The binder covers a largely helical surface of a glutaredoxin domain-containing protein from Triticum (wheat). Nonpolar side chains make up much of this surface, with polar and charged groups around them. The binder is a 64-residue minibinder that faces it with its second and third helices and the loop between them.

Target sequence: MVSSTNEVRRTVQERPVVVVGRPECCLAVVARHLLLRQGVNPAVLEVSYDADPATLVYALRSKDDNTKLVTDVAFPVVFVGGRLLGGLDRLITMHIAEELVPLLRQAGALWL

Starting binder: MSIEELMEKLKKAKSDKAFLELFEIMKELYKKSGGKHSPESQKLFDFWYNRFEKHREKRRKENQ

Predicted structure:
Amino acid sequence: MVSSTNEVRRTVQERPVVVVGRPECCLAVVARHLLLRQGVNPAVLEVSYDADPATLVYALRSKDDNTKLVTDVAFPVVFVGGRLLGGLDRLITMHIAEELVPLLRQAGALWL
Amino acid sequence: MSIEELMEKLKKAKSDKAFLELFEIMKELYKKSGGKHSPESQKLFDFWYNRFEKHREKRRKENQ
């Protein structure tokens, strides 16, 4: 099932962790499994095969966000606490640095 | 690099940097094979993850 930009925006606002990827994307599954092993069950949304990740991220930017336009993003795209975390590379580097669990707690995705 | 070669390198990896580098290679293999999730792609990720977590657990013990 393919989600619209508005459905993605709503889910990012409602769920503490959201993974957005192309249908059947193995890297989105990797992101989900990494998060599951931390105790987090993210919302996983699929968008059209021809969706552009930079366009999607730009459309989802908060109007209070002072960050520059992000043009170097690839699916899967991960949002934590309603904010863009980044792609799978960012998720992995935060996991390795042991910064991922604190971020997930701050976002309300983990109770312990 | 083939999946088998990646798995052999994962068996020898001993640093965070090595695991990050091998993760990048895994992503490139996925892209070249169409990027679609499959039982084979799942096995490769599970192997990477299990080896990485063994490495991290060893590092945690050394820091205590």

One side of the site runs from a loop at target E24 into a helix carrying C26, L27, V30, H33, L34 and R37. The other is a helix carrying target L88, D89, I92, H95 and I96, followed by E98 in a loop. Every swap is in the binder, and each mutant is made from, and compared with, the running best. All structures and outcomes here are computed predictions, untested by experiment.

## Mutant 1: K36R

K36R leaves predicted binding essentially unchanged. The lysine, in the binder's loop, only grazes target E24 and C26, and the arginine makes no lasting contact. Binder F52 gains contact with target I92, and binder R56 with target I96, to no net benefit. The starting design remains the running best.

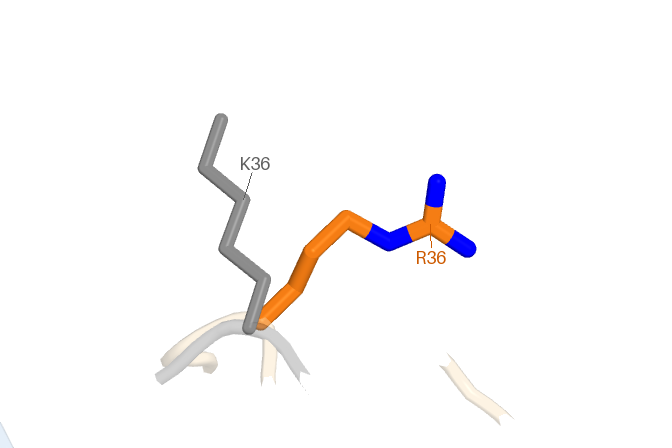
K36R, with no target residue near enough to draw; in the close-ups, old side chains are gray, new ones orange and target residues blue. In every panel, a dashed line is a polar contact in that particular model; the text goes by what most predictions agree on, which may be fewer bonds.

## Mutant 2: L20Y and K36E

Together, L20Y and K36E make a far poorer predicted binder, which cannot be placed reliably on the target. Binder L20, in helix 2, rests against target I96, where tyrosine may be too bulky. Glutamate at 36 could also be repelled by target E24. Neither swap is isolated, and both are dropped.

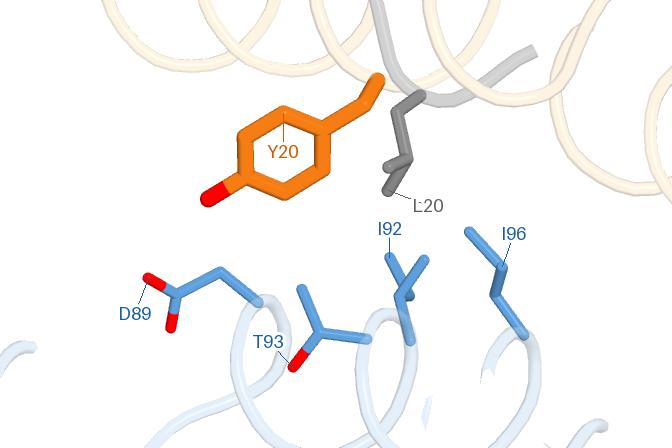
L20Y with target D89, I92, T93 and I96.

## Mutant 3: G35A

G35A is predicted to destabilize the complex severely. The loop glycine makes a backbone-to-backbone hydrogen bond with target C26, whereas the mutant has no dependable binding mode. Alanine has the same bonding groups, so the likely trouble is that its methyl crowds the site or disfavors a turn that glycine adopts easily.

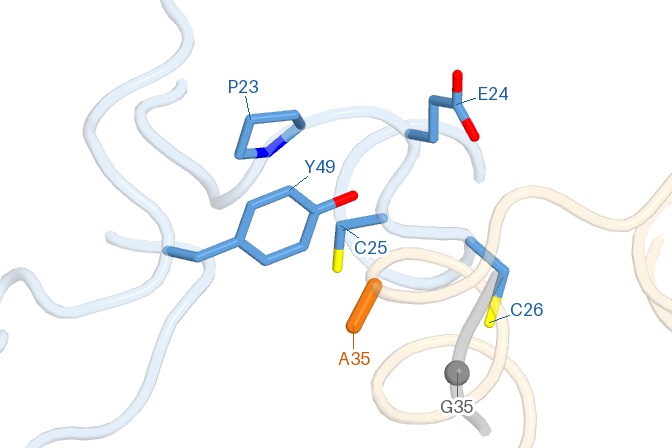
G35A overlaid on the earlier complex, near target P23, E24, C25 and C26.

## Mutant 4: F45R

F45R is expected to reduce affinity sharply. In helix 3, the phenylalanine lies against target V30 and H33; with arginine, the binder's placement becomes uncertain. The swap probably trades good nonpolar packing for a charge that is costly to shield from water.

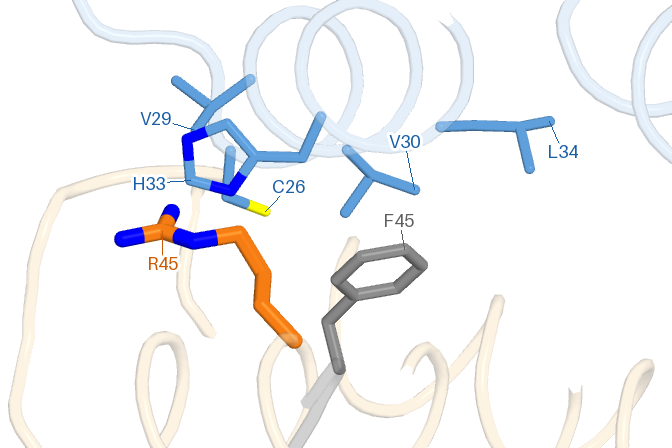
F45R overlaid on the earlier complex, near target V29, V30, H33 and L34.

## Mutant 5: R60E

R60E is expected to hurt considerably. Binder R60, late in helix 3, forms a salt bridge with target E98, and the mutant yields no trustworthy complex. Reversing the charge presumably turns attraction into repulsion, which suggests that even the rim of the site matters.

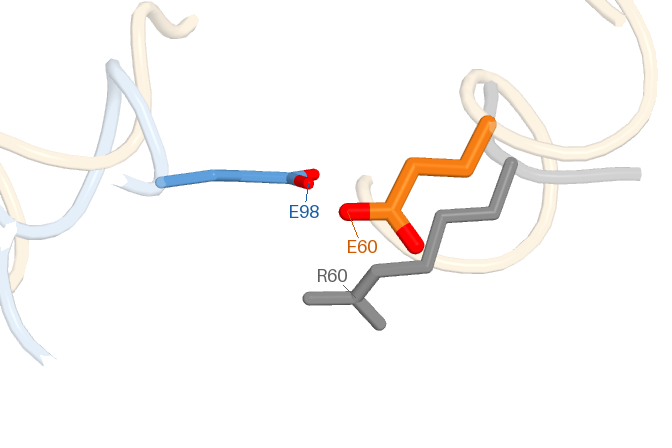
R60E overlaid on the earlier complex, with target E98.

## Mutant 6: N50Q

With N50Q, predicted affinity stays about level. The asparagine in helix 3 hydrogen-bonds to target R37, while the longer glutamine finds no steady partner. Binder R56 meanwhile gains contact with target I96. The hydrogen bond appears dispensable, but the swap offers no advantage and is not kept.

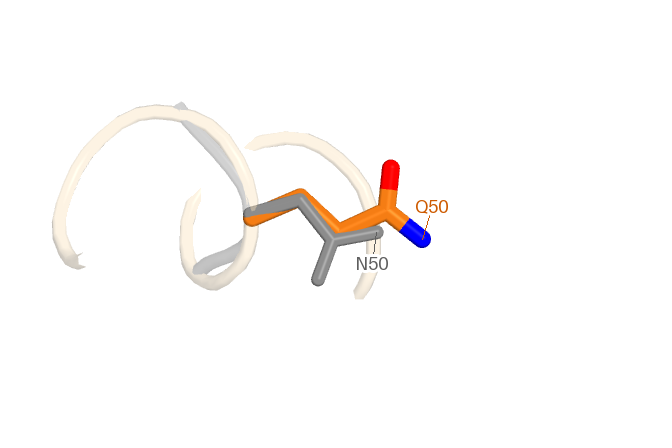
N50Q, with no target residue close enough to show.

## Mutant 7: G35K and N50D

The pair G35K and N50D is predicted to destabilize the complex greatly. The original residues hydrogen-bond to target C26 and R37, respectively, and the mutant has no reliable placement. Since even alanine is poorly tolerated at 35, lysine is the likelier cause, although the aspartate's effect cannot be separated.

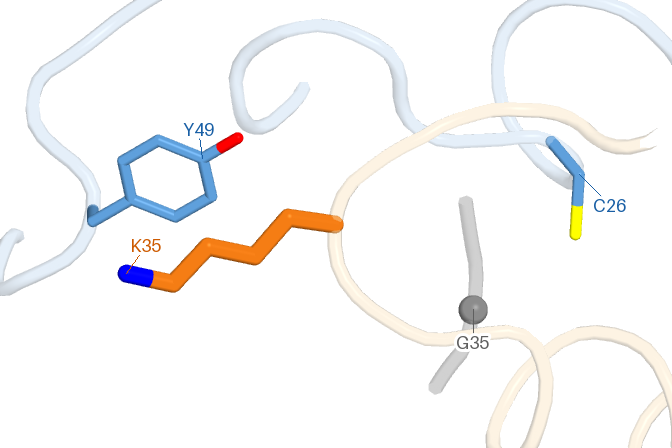
G35K overlaid on the earlier complex, beside target C26 and Y49.

## Mutant 8: F23D

F23D gives a much poorer predicted binder. From helix 2, the phenylalanine bridges both target helices, touching V30, L88 and I92. Aspartate leaves the binding mode unresolved, probably because a short, charged side chain can neither fill this space nor suit its greasy lining.

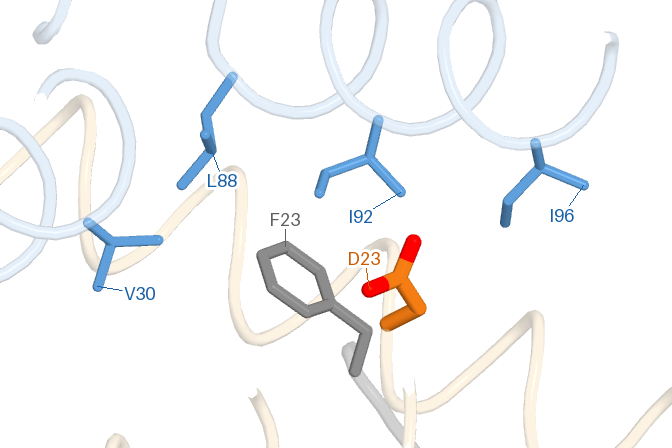
F23D overlaid on the earlier complex, among target V30, L88, I92 and I96.

## Mutant 9: K27F

A large drop in affinity is expected from K27F. This helix 2 lysine lies along target L27 and forms a salt bridge with target D89, using both its hydrocarbon stem and its charged tip. Phenylalanine can offer only the nonpolar part, in a bulkier shape, which may explain why no convincing complex emerges.

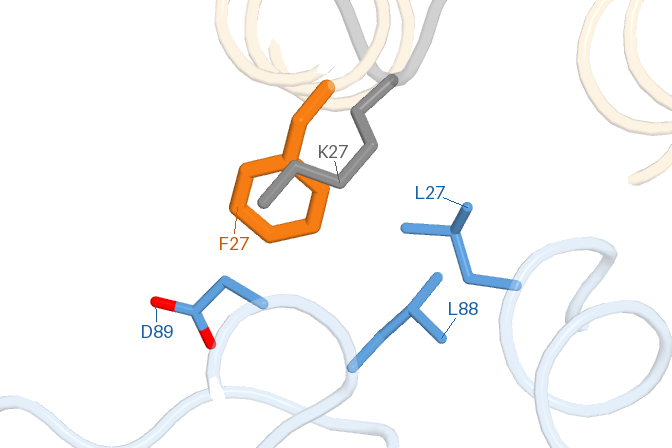
K27F with target L27, L88 and D89.

## Mutant 10: S41M

S41M is predicted to stabilize the complex. Serine and methionine, early in helix 3, both merely brush target C26, so direct contact does not explain the gain. Binder Y30 acquires a hydrogen bond to the backbone of that cysteine, hinting that methionine helps its neighbors settle. This mutant becomes the running best.

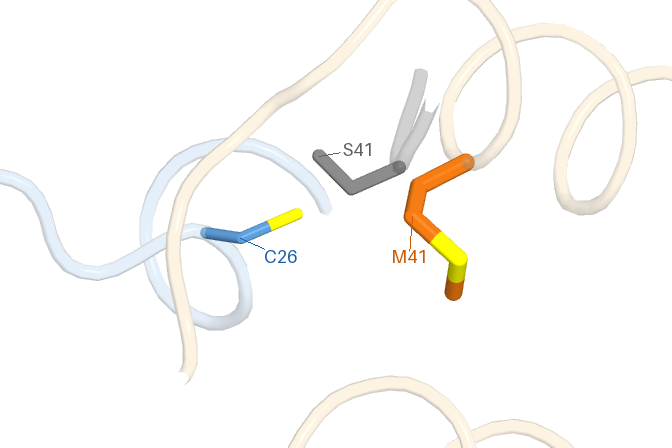
S41M beside target C26.

## Mutant 11: H37F

H37F is expected to hurt binding badly. In the running best, this loop histidine only lightly touches target E24 and C26. The phenylalanine holds no steady contact, and the binder sits differently on the target. Losing such faint contacts hardly accounts for the result; a change in loop shape might. The swap is discarded.

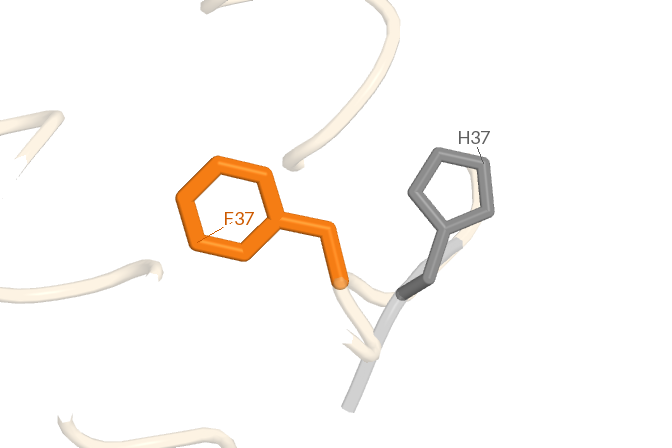
H37F, with no target residue within drawing range.

## Mutant 12: E24L

E24L is expected neither to help nor to hurt appreciably. Binder E24, in helix 2, sits near the like charge of target D89, which leucine just skims. Binder F23 gains contacts with target L27 and D89, while binder L20 loses target I96. Any relief from repulsion is evidently small or offset, and the running best stands.

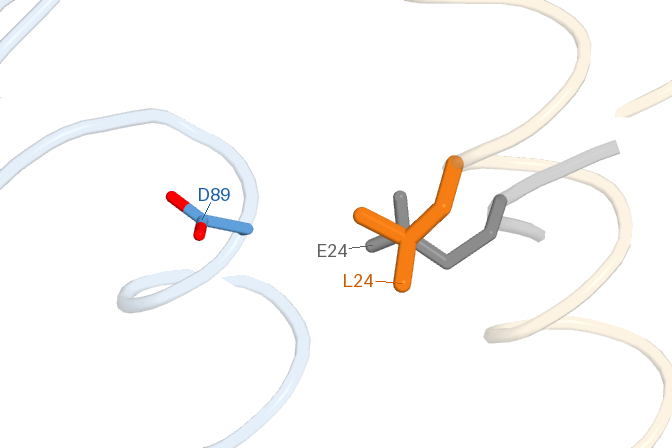
E24L next to target D89.

## Mutant 13: H37Y

H37Y is a far poorer predicted binder. The histidine's light contacts with target E24 and C26 give way to an uncertain placement of the whole binder. As with phenylalanine, a larger ring may disturb the loop in this version of the design.

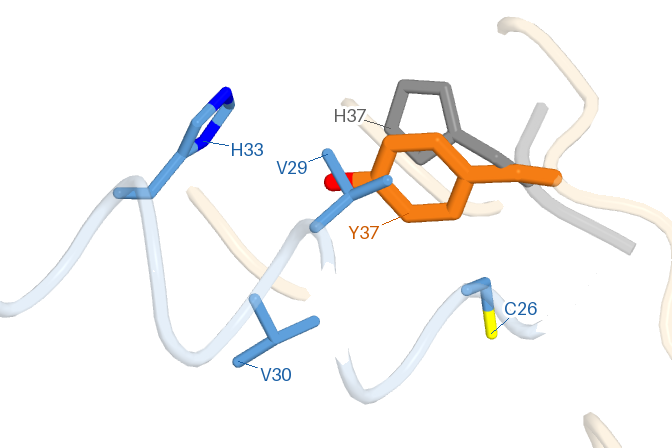
H37Y with target C26, V29, V30 and H33.

## Mutant 14: R56L

R56L is expected to enhance affinity. Although this helix 3 arginine pairs with target E98 in the starting design, it only grazes H95 and E98 in the running best. Leucine nestles against target H95, and a compact nonpolar contact may be worth more than a loosely held charge. Binder D16 loses contact with target I96, and binder F52 with H95, but the swap is carried forward.

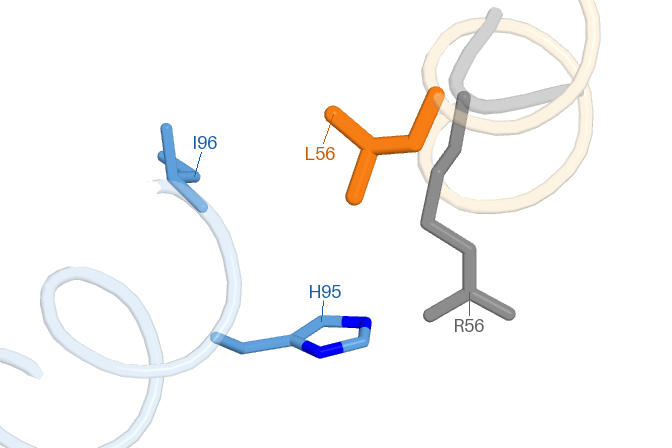
R56L with target H95 and I96.

## Mutant 15: Y49L

Y49L yields a better predicted binder. The tyrosine, in helix 3, contacts target H33 and L34 and hydrogen-bonds to the H33 backbone. Leucine gives up that bond but touches H33, L34 and R37.

The polar network shifts too. Binder D46 gains a hydrogen bond to target H33, and binder E53 one to target Q38. Binder E53 and E57 lose their salt bridges to target R37, and E53 loses contact with target H95. The smaller side chain may let the helices fit together better. L49 joins M41 and L56 in the running best.

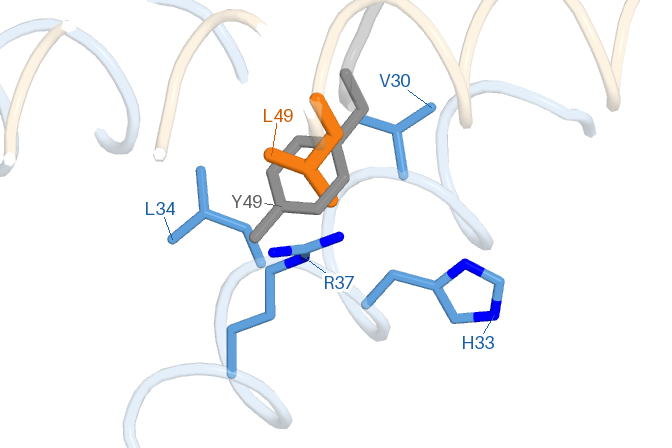
Y49L with target V30, H33, L34 and R37.

## Mutant 16: M41I

Predicted stability scarcely moves with M41I. Isoleucine, like methionine, makes only glancing contact with target C26. The position may favor a sizable nonpolar residue without demanding a particular shape. Methionine stays.

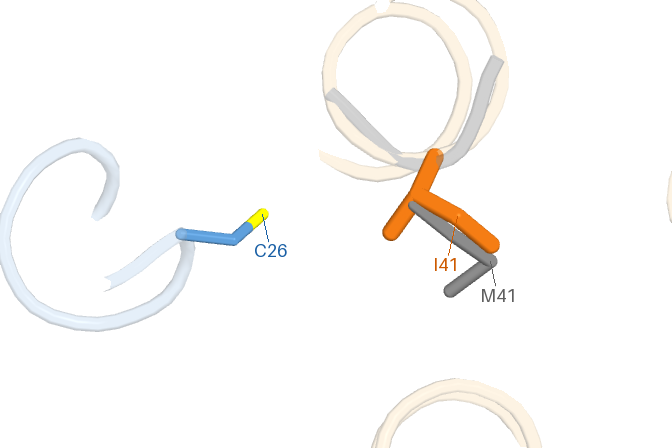
M41I beside target C26.

## Mutant 17: E24H and H37F

In combination, E24H and H37F are expected to help. Histidine at binder position 24 removes the negative charge near target D89 and makes no steady contact itself. By now binder H37 has a backbone-to-backbone hydrogen bond with target E24 and lies against target E24 and C26; phenylalanine preserves all of this. Binder D16 also regains contact with target I96.

H37F alone was strongly unfavorable in mutant 11, but that design lacked L49 and L56 as well as H24. Its effect therefore seems to depend on context, and neither swap can take sole credit. Both enter the running best.

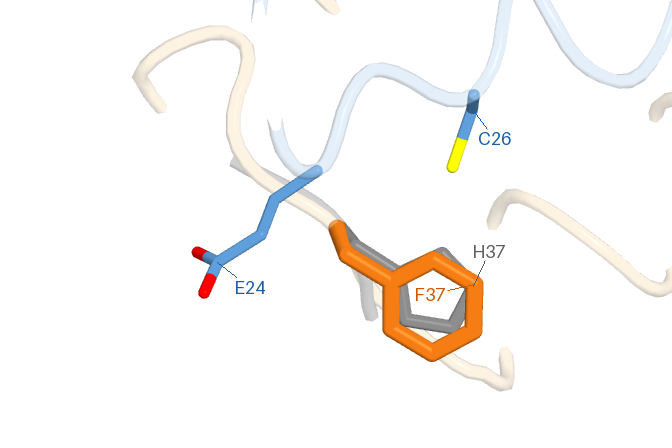
H37F with target E24 and C26.

## Mutant 18: F52Y

F52Y is predicted to destabilize the complex markedly. The phenylalanine, in helix 3, presses against target I92 and I96, whereas the tyrosine mutant has no credible placement. The added hydroxyl probably lacks either room or a hydrogen-bonding partner among these nonpolar side chains. Phenylalanine is retained.

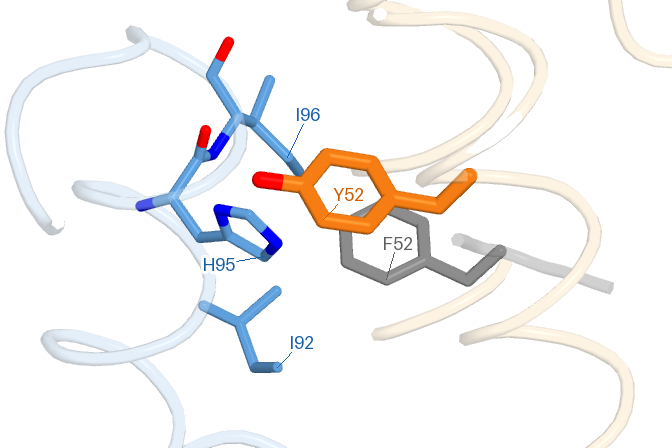
F52Y with target I92, H95 and I96.

## What the target favors

The best design overall is mutant 17, which carries E24H, H37F, S41M, Y49L and R56L. It is a far better predicted binder than the start, with a confidently modelled interface.

Final binder: MSIEELMEKLKKAKSDKAFLELFHIMKELYKKSGGKFSPEMQKLFDFWLNRFEKHLEKRRKENQ

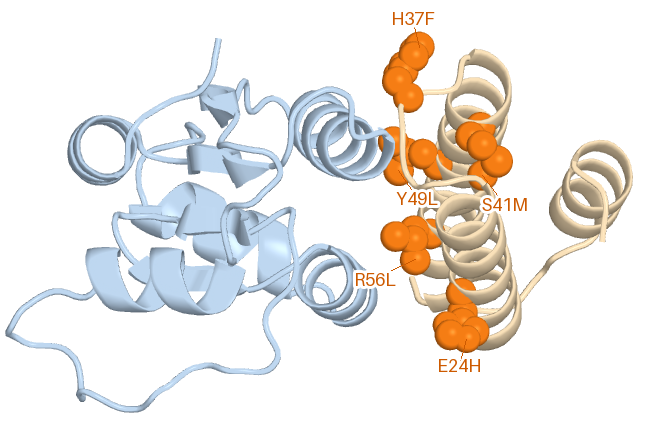
The whole final complex, with the target pale blue, the binder pale orange and side chains changed from the start as orange spheres.

The predictions favor a nonpolar center built on binder F23, F45 and F52. F23 covers target L88 and I92, F45 covers C26, L27 and V30, and F52 covers I92 and I96. Binder L20 and W48 add packing against the same isoleucines. Leucine suits binder position 49, against target H33, L34 and R37, and position 56, against target H95.

Around this center, the predictions favor positive side chains facing the target's acids: binder K27 at D89, and binder R60, joined by R59 in the final model, at E98. Near target E24 and C26, they favor glycine at binder position 35, a hydrogen bond from binder Y30, and methionine or isoleucine at 41. Phenylalanine at 37 is supported only alongside the other final swaps. Binder positions 24, 36 and 50 tolerate the single swaps tried.

The changes to avoid, by these predictions, are charges in place of F23 or F45, a hydroxyl on F52, a side chain at 35, an aromatic ring in place of K27, and an acid at 60 facing target E98.